The target was the major tail protein, from environmental samples.

Target sequence: MAKQSGLGDYIAVDDSGGTVRDISDNITSVEFGNTQNLLDSTTISKSAMERLIGLGDVSWSLSGVFDAASNKSHDVFKTKSGTRTVTYSIGGNTSGNPTVSTECLVGEYNVSRGTDGAATWSVTMALQSGTVATWGTV

Starting minibinder sequence: SERARFLAVARAIVRYLYPNATLEEERWLEEDGRPVVEVPLRERPDVRNLVRYDGKRWSFRREPAPN

Structure prediction before any mutation:
């Protein structure tokens, strides 16, 4: 039985060896943002929004259900070395959907286990210094 | 007002990311004592779209909606 993450988003992250791994099924929450003041927000054009969310200091927070299987989230994030291409397509990897590919470094990777034995994970990632991300379409 | 501005920014972010979706009325919420704006989509009632802002950092988050 194939299960989507419940979000319908596409997320792929290079593993430490540079191979693209589709980890969409491990994701229950995707968050991105940056340190910016939301000044002059009464009218926001597309170009103003692209500047707001496309700046080089955007960071990511991903979380989901722990999965130790090969090529899944734990396999991707357990080794923190190297830069990773993070590809995120909102609503899925379907033509017309918003998408961004960012070259990132892995920050914190955490696994938490509840008393009922269920495990969850989270990771933070930040753009590699000197790179810029821009949103496009698939 | 600051609330009205935050609502407008949240709507703009979600409209930018979902240009073909029908945005429903925003909801003003609170998480850990800080405001959060939810912008529901008619086409995806199973997913919450949440925008947070604490005066320094903004973020956009997607998570499953409770049923």
């Amino acid at each position: 039985m194939a299960k989507q993450s419940g979000l319908g988003d596409y997320i792929a992250v290079d593993d430490s060896g540079g191979t693209v791994r589709d980890i969409s099924d491990n994701i229950t929450s995707v968050e991105f943002g940056n340190t910016q003041n939301l000044l002059d927000s009464t009218t926001i054009s597309k170009s103003a929004m692209e500047r707001l969310i496309g700046l080089g200091d955007v960071s990511w927070s991903l979380s989901g259900v722990f999965d130790a299987a090969s090529n899944k989230s734990h396999d991707v994030f357990k080794t923190k070395s190297g830069t990773r291409t993070v590809t995120y397509s909102i609503g899925g990897n379907t033509s017309g959907n918003p998408t961004v590919s960012t070259e990132c470094l892995v920050g914190e990777y955490n696994v938490s286990r509840g008393t009922d034995g269920a495990a969850t994970w989270s990771v933070t990632m930040a753009l590699q210094s000197g790179t810029v991300a821009t949103w496009g379409t698939v | 007002s600051e609330r009205a501005r935050f609502l407008a920014v949240a709507r703009a972010i979600v409209r930018y990311l979902y240009p073909n979706a029908t945005l429903e009325e925003e909801r003003w919420l609170e998480e850990d004592g800080r405001p959060v704006v939810e912008v529901p989509l008619r086409e995806r009632p199973d997913v919450r779209n949440l925008v947070r802002y604490d005066g320094k950092r903004w973020s956009f988050r997607r998570e499953p909606a409770p049923n």

Every structure and every effect on binding here was a computed prediction, a plausible guess rather than a measurement.

## Mutant 1: D46R/R57E

We began with D46R/R57E, and this mutant was predicted to associate with the target less readily than the starting design, our first reference. Both swaps reversed a charge on the binder, one in a loop and one in the fourth strand. Neither design could be placed reliably on the target, so we had no contacts to explain the result.

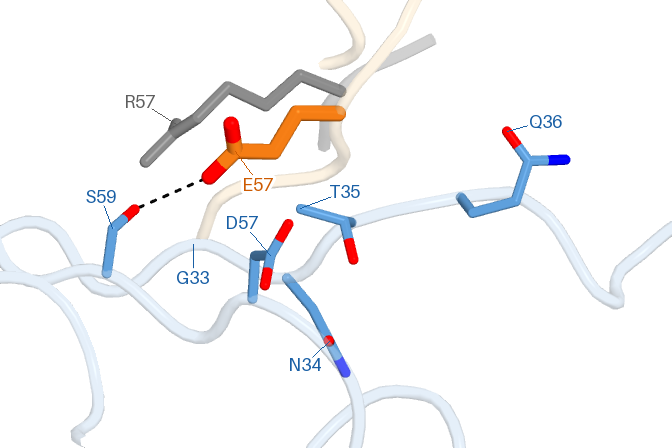
R57E near target Asn34, Asp57 and Ser59, with the old side chain in gray, the new one in orange and the target's residues in blue. Here and below, any dashes link polar atoms that lie close in one sampled model; the text goes by what most predictions agree on, which may be fewer bonds.

## Mutant 2: Y53E/K56H

Next came Y53E/K56H, which was predicted to destabilize the complex. An aromatic ring in the binder's third strand became an acid, and a loop lysine became a shorter, mostly neutral histidine. The binder's position was uncertain both before and after, so the cause stayed open, and we kept the starting design.

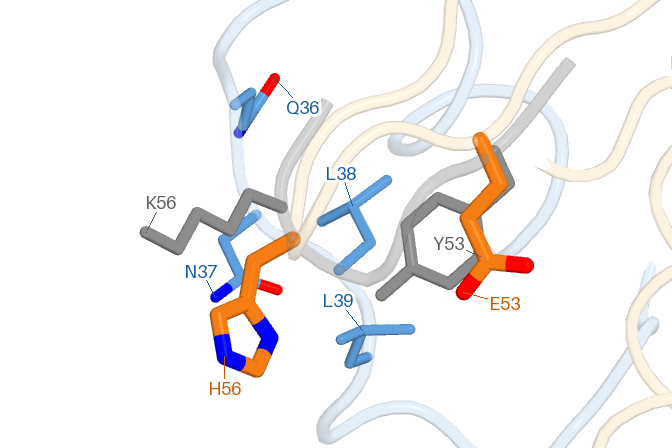
Y53E/K56H beside target Gln36, Asn37, Leu38 and Leu39.

## Mutant 3: R5V

For R5V, the model returned improved binding. The binder now took a definite position, with Val5, in its first helix, resting against target Leu39. A compact, nonpolar side chain presumably suited that leucine better than a long, charged arginine did. This mutant became the reference.

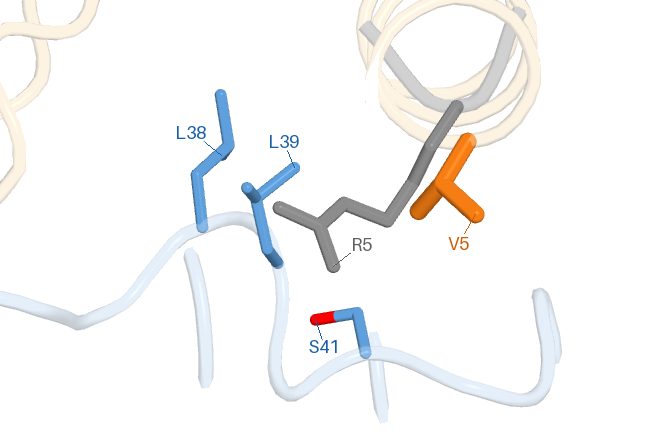
R5V with target Leu38, Leu39 and Ser41.

## Mutant 4: Y53K

With Y53K, predicted affinity was lower than that of the new reference. In the binder's third strand, Tyr53 had lain across target Asn37, Leu38 and Leu39, hydrogen bonding to Asn37 and to the backbone of Leu38. With lysine, no clear arrangement emerged. It probably could not replace a broad ring that provided both packing and a polar tip.

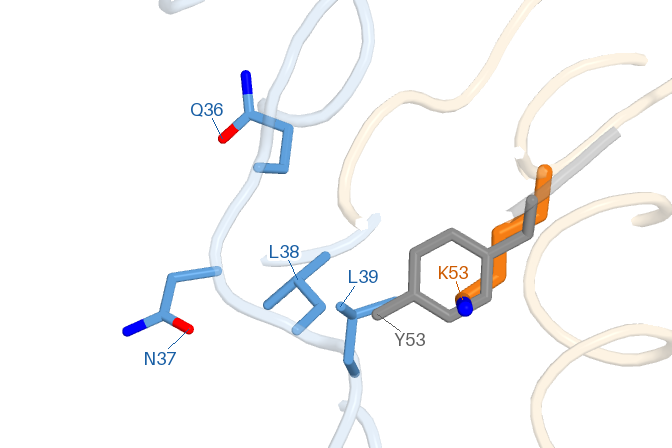
Y53K alongside target Asn37, Leu38 and Leu39.

## Mutant 5: K56Q

According to the prediction, K56Q bound worse than the reference. Lys56, in a binder loop, had shared a backbone hydrogen bond with target Gln36, and the mutant's placement was uncertain. Glutamine could offer the same backbone, so that contact did not explain the loss.

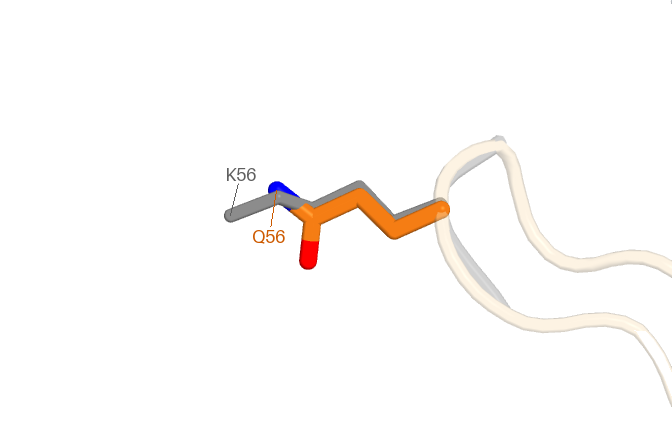
K56Q, with no target residue near enough to be drawn.

## Mutant 6: R62M

The R62M mutant was expected to associate far less readily than the reference. Arg62, in the binder's fourth strand, had formed a salt bridge with target Asp9 and packed against Leu7, while its backbone bonded to target Ser29 and Val30. Methionine kept much of the length but none of the charge, and the binder lost its defined position. That suggested the salt bridge mattered.

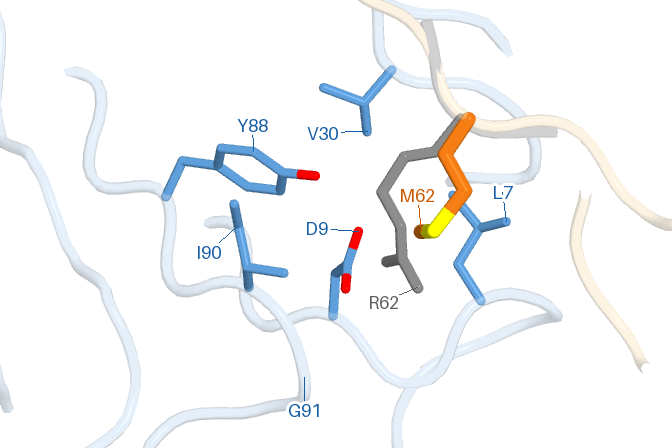
R62M laid onto the reference's pose, near target Leu7, Asp9 and Val30.

## Mutant 7: P19A/R61Y

The pair P19A/R61Y destabilized the modelled complex. The binder's loop residue Pro19 had made no consistent contact, while Arg61, in the fourth strand, had leaned on target Glu31. The mutant had no dependable placement. Removing a positive charge beside that acid may have hurt, as may loosening the loop, but we could not separate the two.

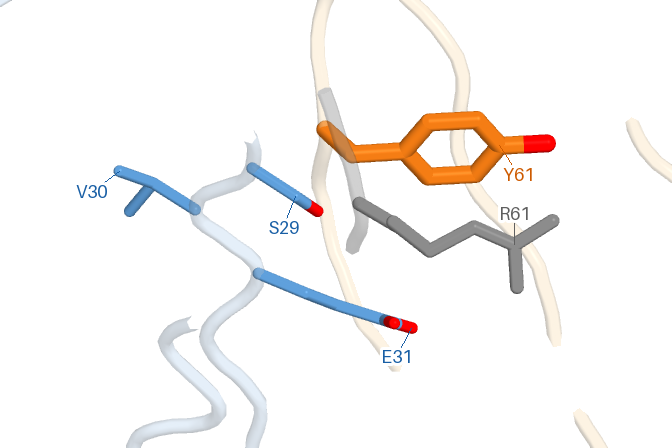
R61Y next to target Ser29, Val30 and Glu31.

## Mutant 8: R62W

For R62W, the computed result was severely impaired binding. The binder's Arg62 had paired with target Asp9, and with tryptophan there, no convincing complex formed in the model. A bulky, neutral ring apparently could not stand in for the charge, even with the nonpolar target Leu7 nearby.

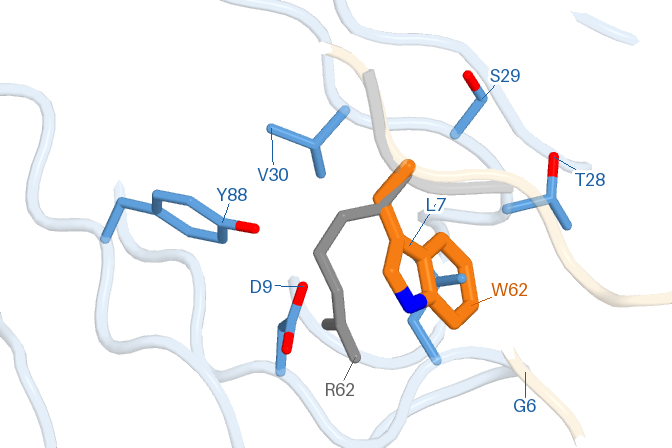
R62W superimposed on the reference's pose, with target Leu7, Asp9, Thr28 and Tyr88.

## Mutant 9: R57H

R57H had lower predicted affinity than the reference. From the binder's fourth strand, Arg57 had stretched along target Gly33 and Asn34, hydrogen bonding to the Gly33 backbone and to target Ser59. Histidine left the binder's position unresolved, perhaps because it was too short to reach the same partners.

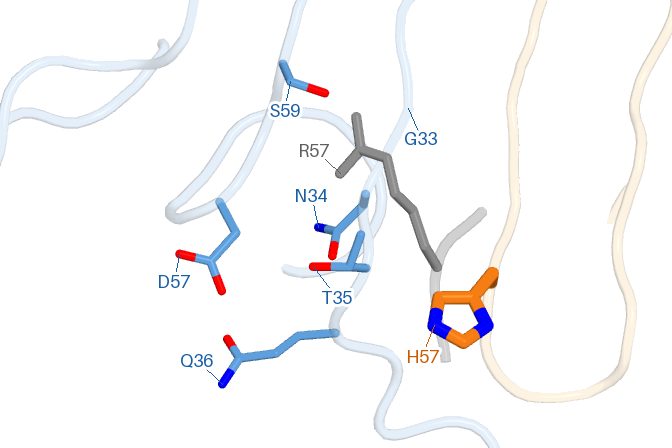
R57H among target Gly33, Asn34, Asp57 and Ser59.

## Mutant 10: V5I/R62L

The prediction had V5I/R62L binding far worse than the reference. One swap enlarged the binder's side chain at target Leu39, the other removed the charge facing target Asp9, and the mutant could not be positioned with confidence. The earlier swaps at Arg62 made R62L the likelier cause, though neither of these two was tested alone.

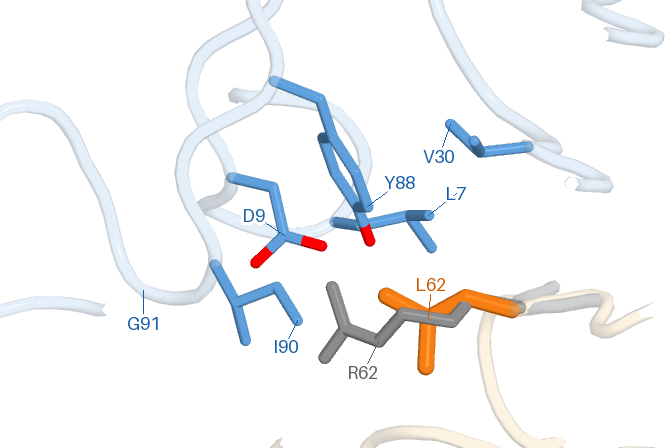
R62L near target Leu7, Asp9, Val30 and Ile90.

## Mutant 11: E2L

The E2L mutant was predicted to associate less readily than the reference. Glu2, at the start of the binder's first helix, had touched target Leu39. You might have expected two leucines to pack well together, yet the binder's placement became uncertain. The contact alone gave no explanation.

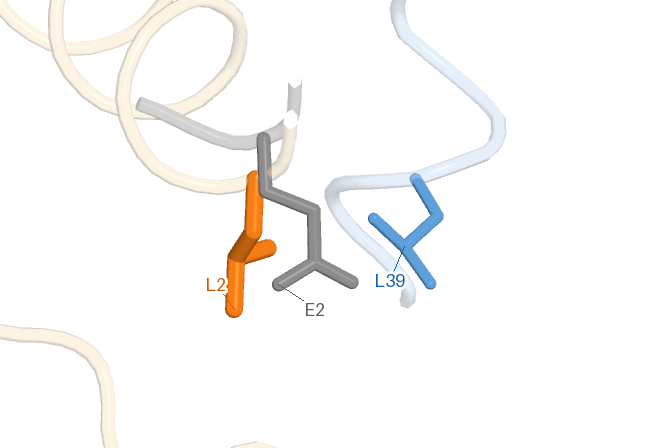
E2L beside target Leu39.

## Mutant 12: L17M

L17M was computed to destabilize the complex greatly. In the binder's first helix, Leu17 had nestled against target Phe32, Ile90 and Trp135. Methionine was also nonpolar, but it yielded no reliable arrangement. This hydrophobic patch seemed to care about shape, preferring branched leucine to a longer, more flexible chain.

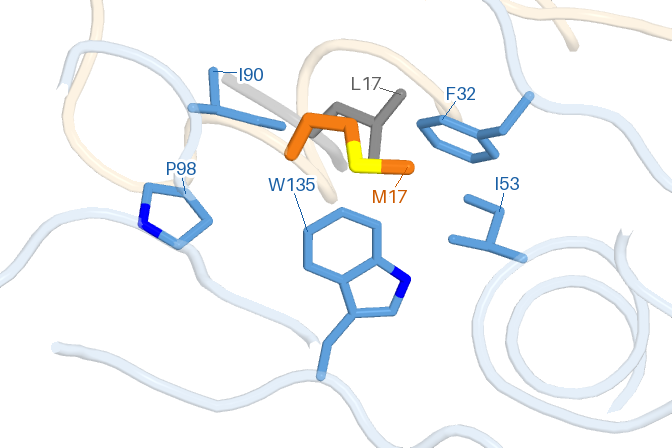
L17M with target Phe32, Ile53, Ile90 and Trp135.

## Mutant 13: V5M

For V5M, the model showed essentially unaltered binding. The binder's Met5 lay against target Leu39, just as Val5 had. This position appeared to accept nonpolar side chains of quite different shapes. With no clear gain, valine stayed in the reference.

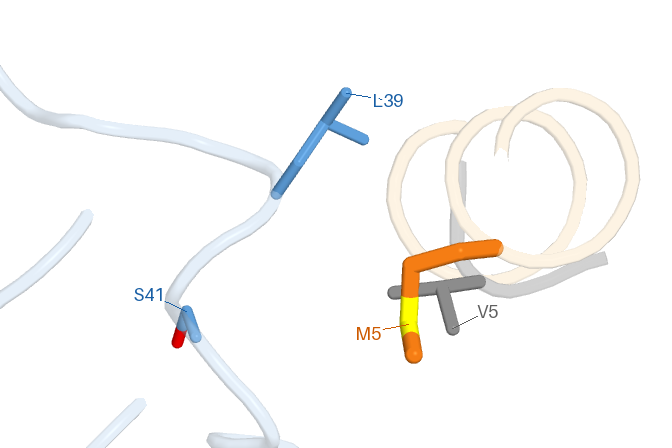
V5M next to target Leu39 and Ser41.

## Mutant 14: R62K

With R62K, predicted affinity was far lower than the reference's. Lysine kept the positive charge that the binder's Arg62 had offered target Asp9, and still the binder had no settled position. So charge alone was not enough. Arginine's extra reach and its flat, hydrogen-bonding guanidinium group were probably needed too, which would fit every replacement we saw here.

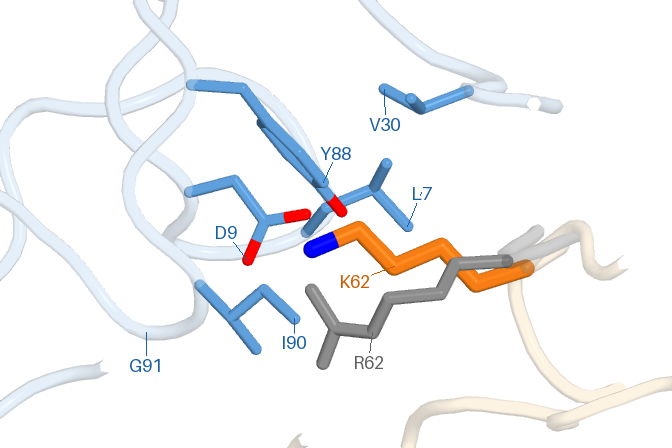
R62K overlaid on the reference's pose, near target Leu7, Asp9 and Ile90.

## Mutant 15: P64L

According to the prediction, P64L bound far better than the reference. In the binder's fourth strand, Pro64 had touched only target Leu7. Leu64 packed against target Gly6, Leu7 and Thr28, and made a backbone hydrogen bond with Thr28. Proline lacks an amide hydrogen, so leucine plausibly let the strand pairing extend while also covering more surface.

Elsewhere, the binder's Arg44 gained a hydrogen bond to the target's Gly6 backbone, and its Arg57 traded packing at target Gly33 for packing and a hydrogen bond at Thr35. The reference now carried R5V/P64L.

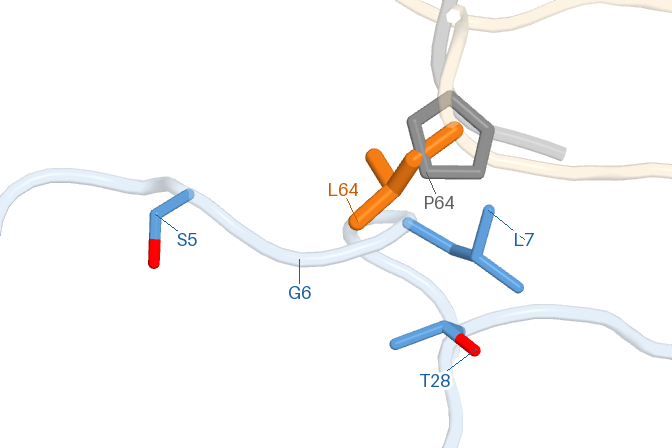
P64L alongside target Ser5, Gly6, Leu7 and Thr28.

## Mutant 16: Y16L/Y18V

The Y16L/Y18V mutant was predicted to associate far more readily than that reference. In the binder's first helix, Leu16 kept the tyrosine's contacts with target Met49, Glu50 and Ile53. In the following loop, Val18 only grazed target Ile90, where Tyr18 had packed.

The new contacts came from their binder neighbours: Ala12 met target Met49, Leu17 met target Ile53, and Pro19 met target Ile90. Meanwhile, the binder's Trp58 lost packing at target Asn34 and Leu52, and its Arg62 lost packing at Asp9 but kept the salt bridge. Smaller side chains may have let the helix settle more snugly, though neither swap could be credited alone. Both joined the reference.

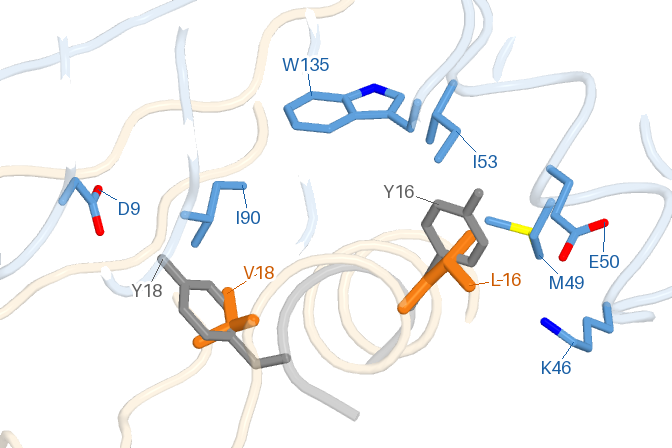
Y16L/Y18V with target Met49, Glu50, Ile53 and Ile90.

## Mutant 17: R57E/F60H

R57E/F60H strongly destabilized the predicted complex. The binder's Arg57 had held a salt bridge with target Asp57 and hydrogen bonds to target Gly33, Thr35 and Ser59. Glutamate managed only a bond to the backbone of target Gly56. Along the same binder strand, His60 kept the backbone bond to target Phe32 but lost the packing that Phe60 had made there.

The binder shifted, and its Glu2, Val5 and Phe6 gave way to Ile13, Leu16 and Leu17 at target Leu38 and Leu39. Charge repulsion and lost aromatic packing could both have contributed. Neither swap was kept.

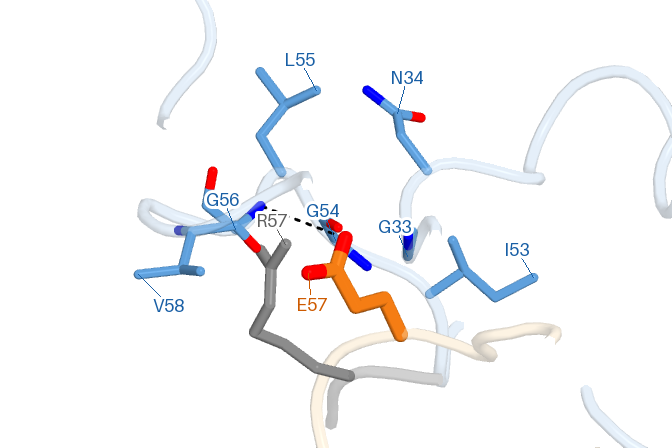
R57E with the old binder laid onto the new pose, near target Gly33, Asn34 and Gly56.

## Mutant 18: S59M

For S59M, the model gave greatly impaired binding. Ser59, in the binder's fourth strand, had hydrogen bonded to target Glu31. Methionine lost that bond and spread over target Glu31, Phe32 and Gly33. The binder's Arg57 regained packing at Gly33, but its Glu2, Val5 and Phe6 lost their hold on target Leu38 and Leu39. Extra bulk on the strand may have levered the helix away, and serine stayed.

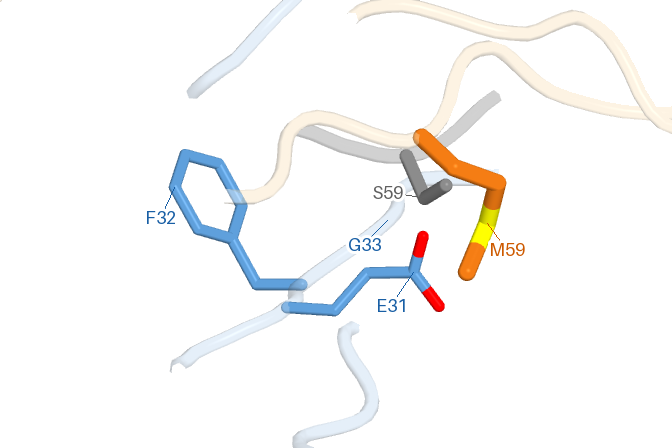
S59M beside target Glu31, Phe32 and Gly33.

## What the predictions favored

The best design carried R5V/Y16L/Y18V/P64L and was predicted to bind far better than the starting design.

Final sequence: SERAVFLAVARAIVRLLVPNATLEEERWLEEDGRPVVEVPLRERPDVRNLVRYDGKRWSFRRELAPN

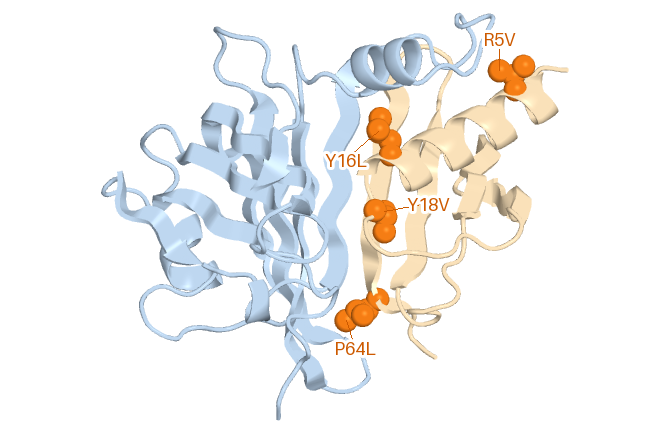
The whole final complex, with the target in pale blue, the binder in pale orange and the side chains changed by R5V/Y16L/Y18V/P64L as orange spheres.

So what did this target want? First, the predictions favored a binder strand that paired with the target's backbone, with Trp58, Phe60, Arg62 and Leu64 bonding to target Asn34, Phe32, Val30 and Thr28, respectively. Leucine served far better than proline at position 64. The strand also carried well-matched polar side chains: Arg62 for target Asp9, Arg57 for target Asp57 and its neighbours, and the small Ser59 for target Glu31.

Second, they favored a helix with a largely nonpolar face. Valine or methionine at binder position 5 covered target Leu39, which the binder's Tyr53 also contacted from the third strand. Leu17 fitted the patch around target Ile90 and Trp135, and leucine at 16 with valine at 18, taken together, outdid the tyrosines.

What the predictions argued against was replacing the binder's Arg62, even with lysine, shortening Arg57, or giving up the ring of Tyr53. They also disfavored methionine at 17 or 59, leucine at 2 and glutamine at 56. Added hydrophobic bulk seemed to help only where it fitted and left the key polar contacts intact.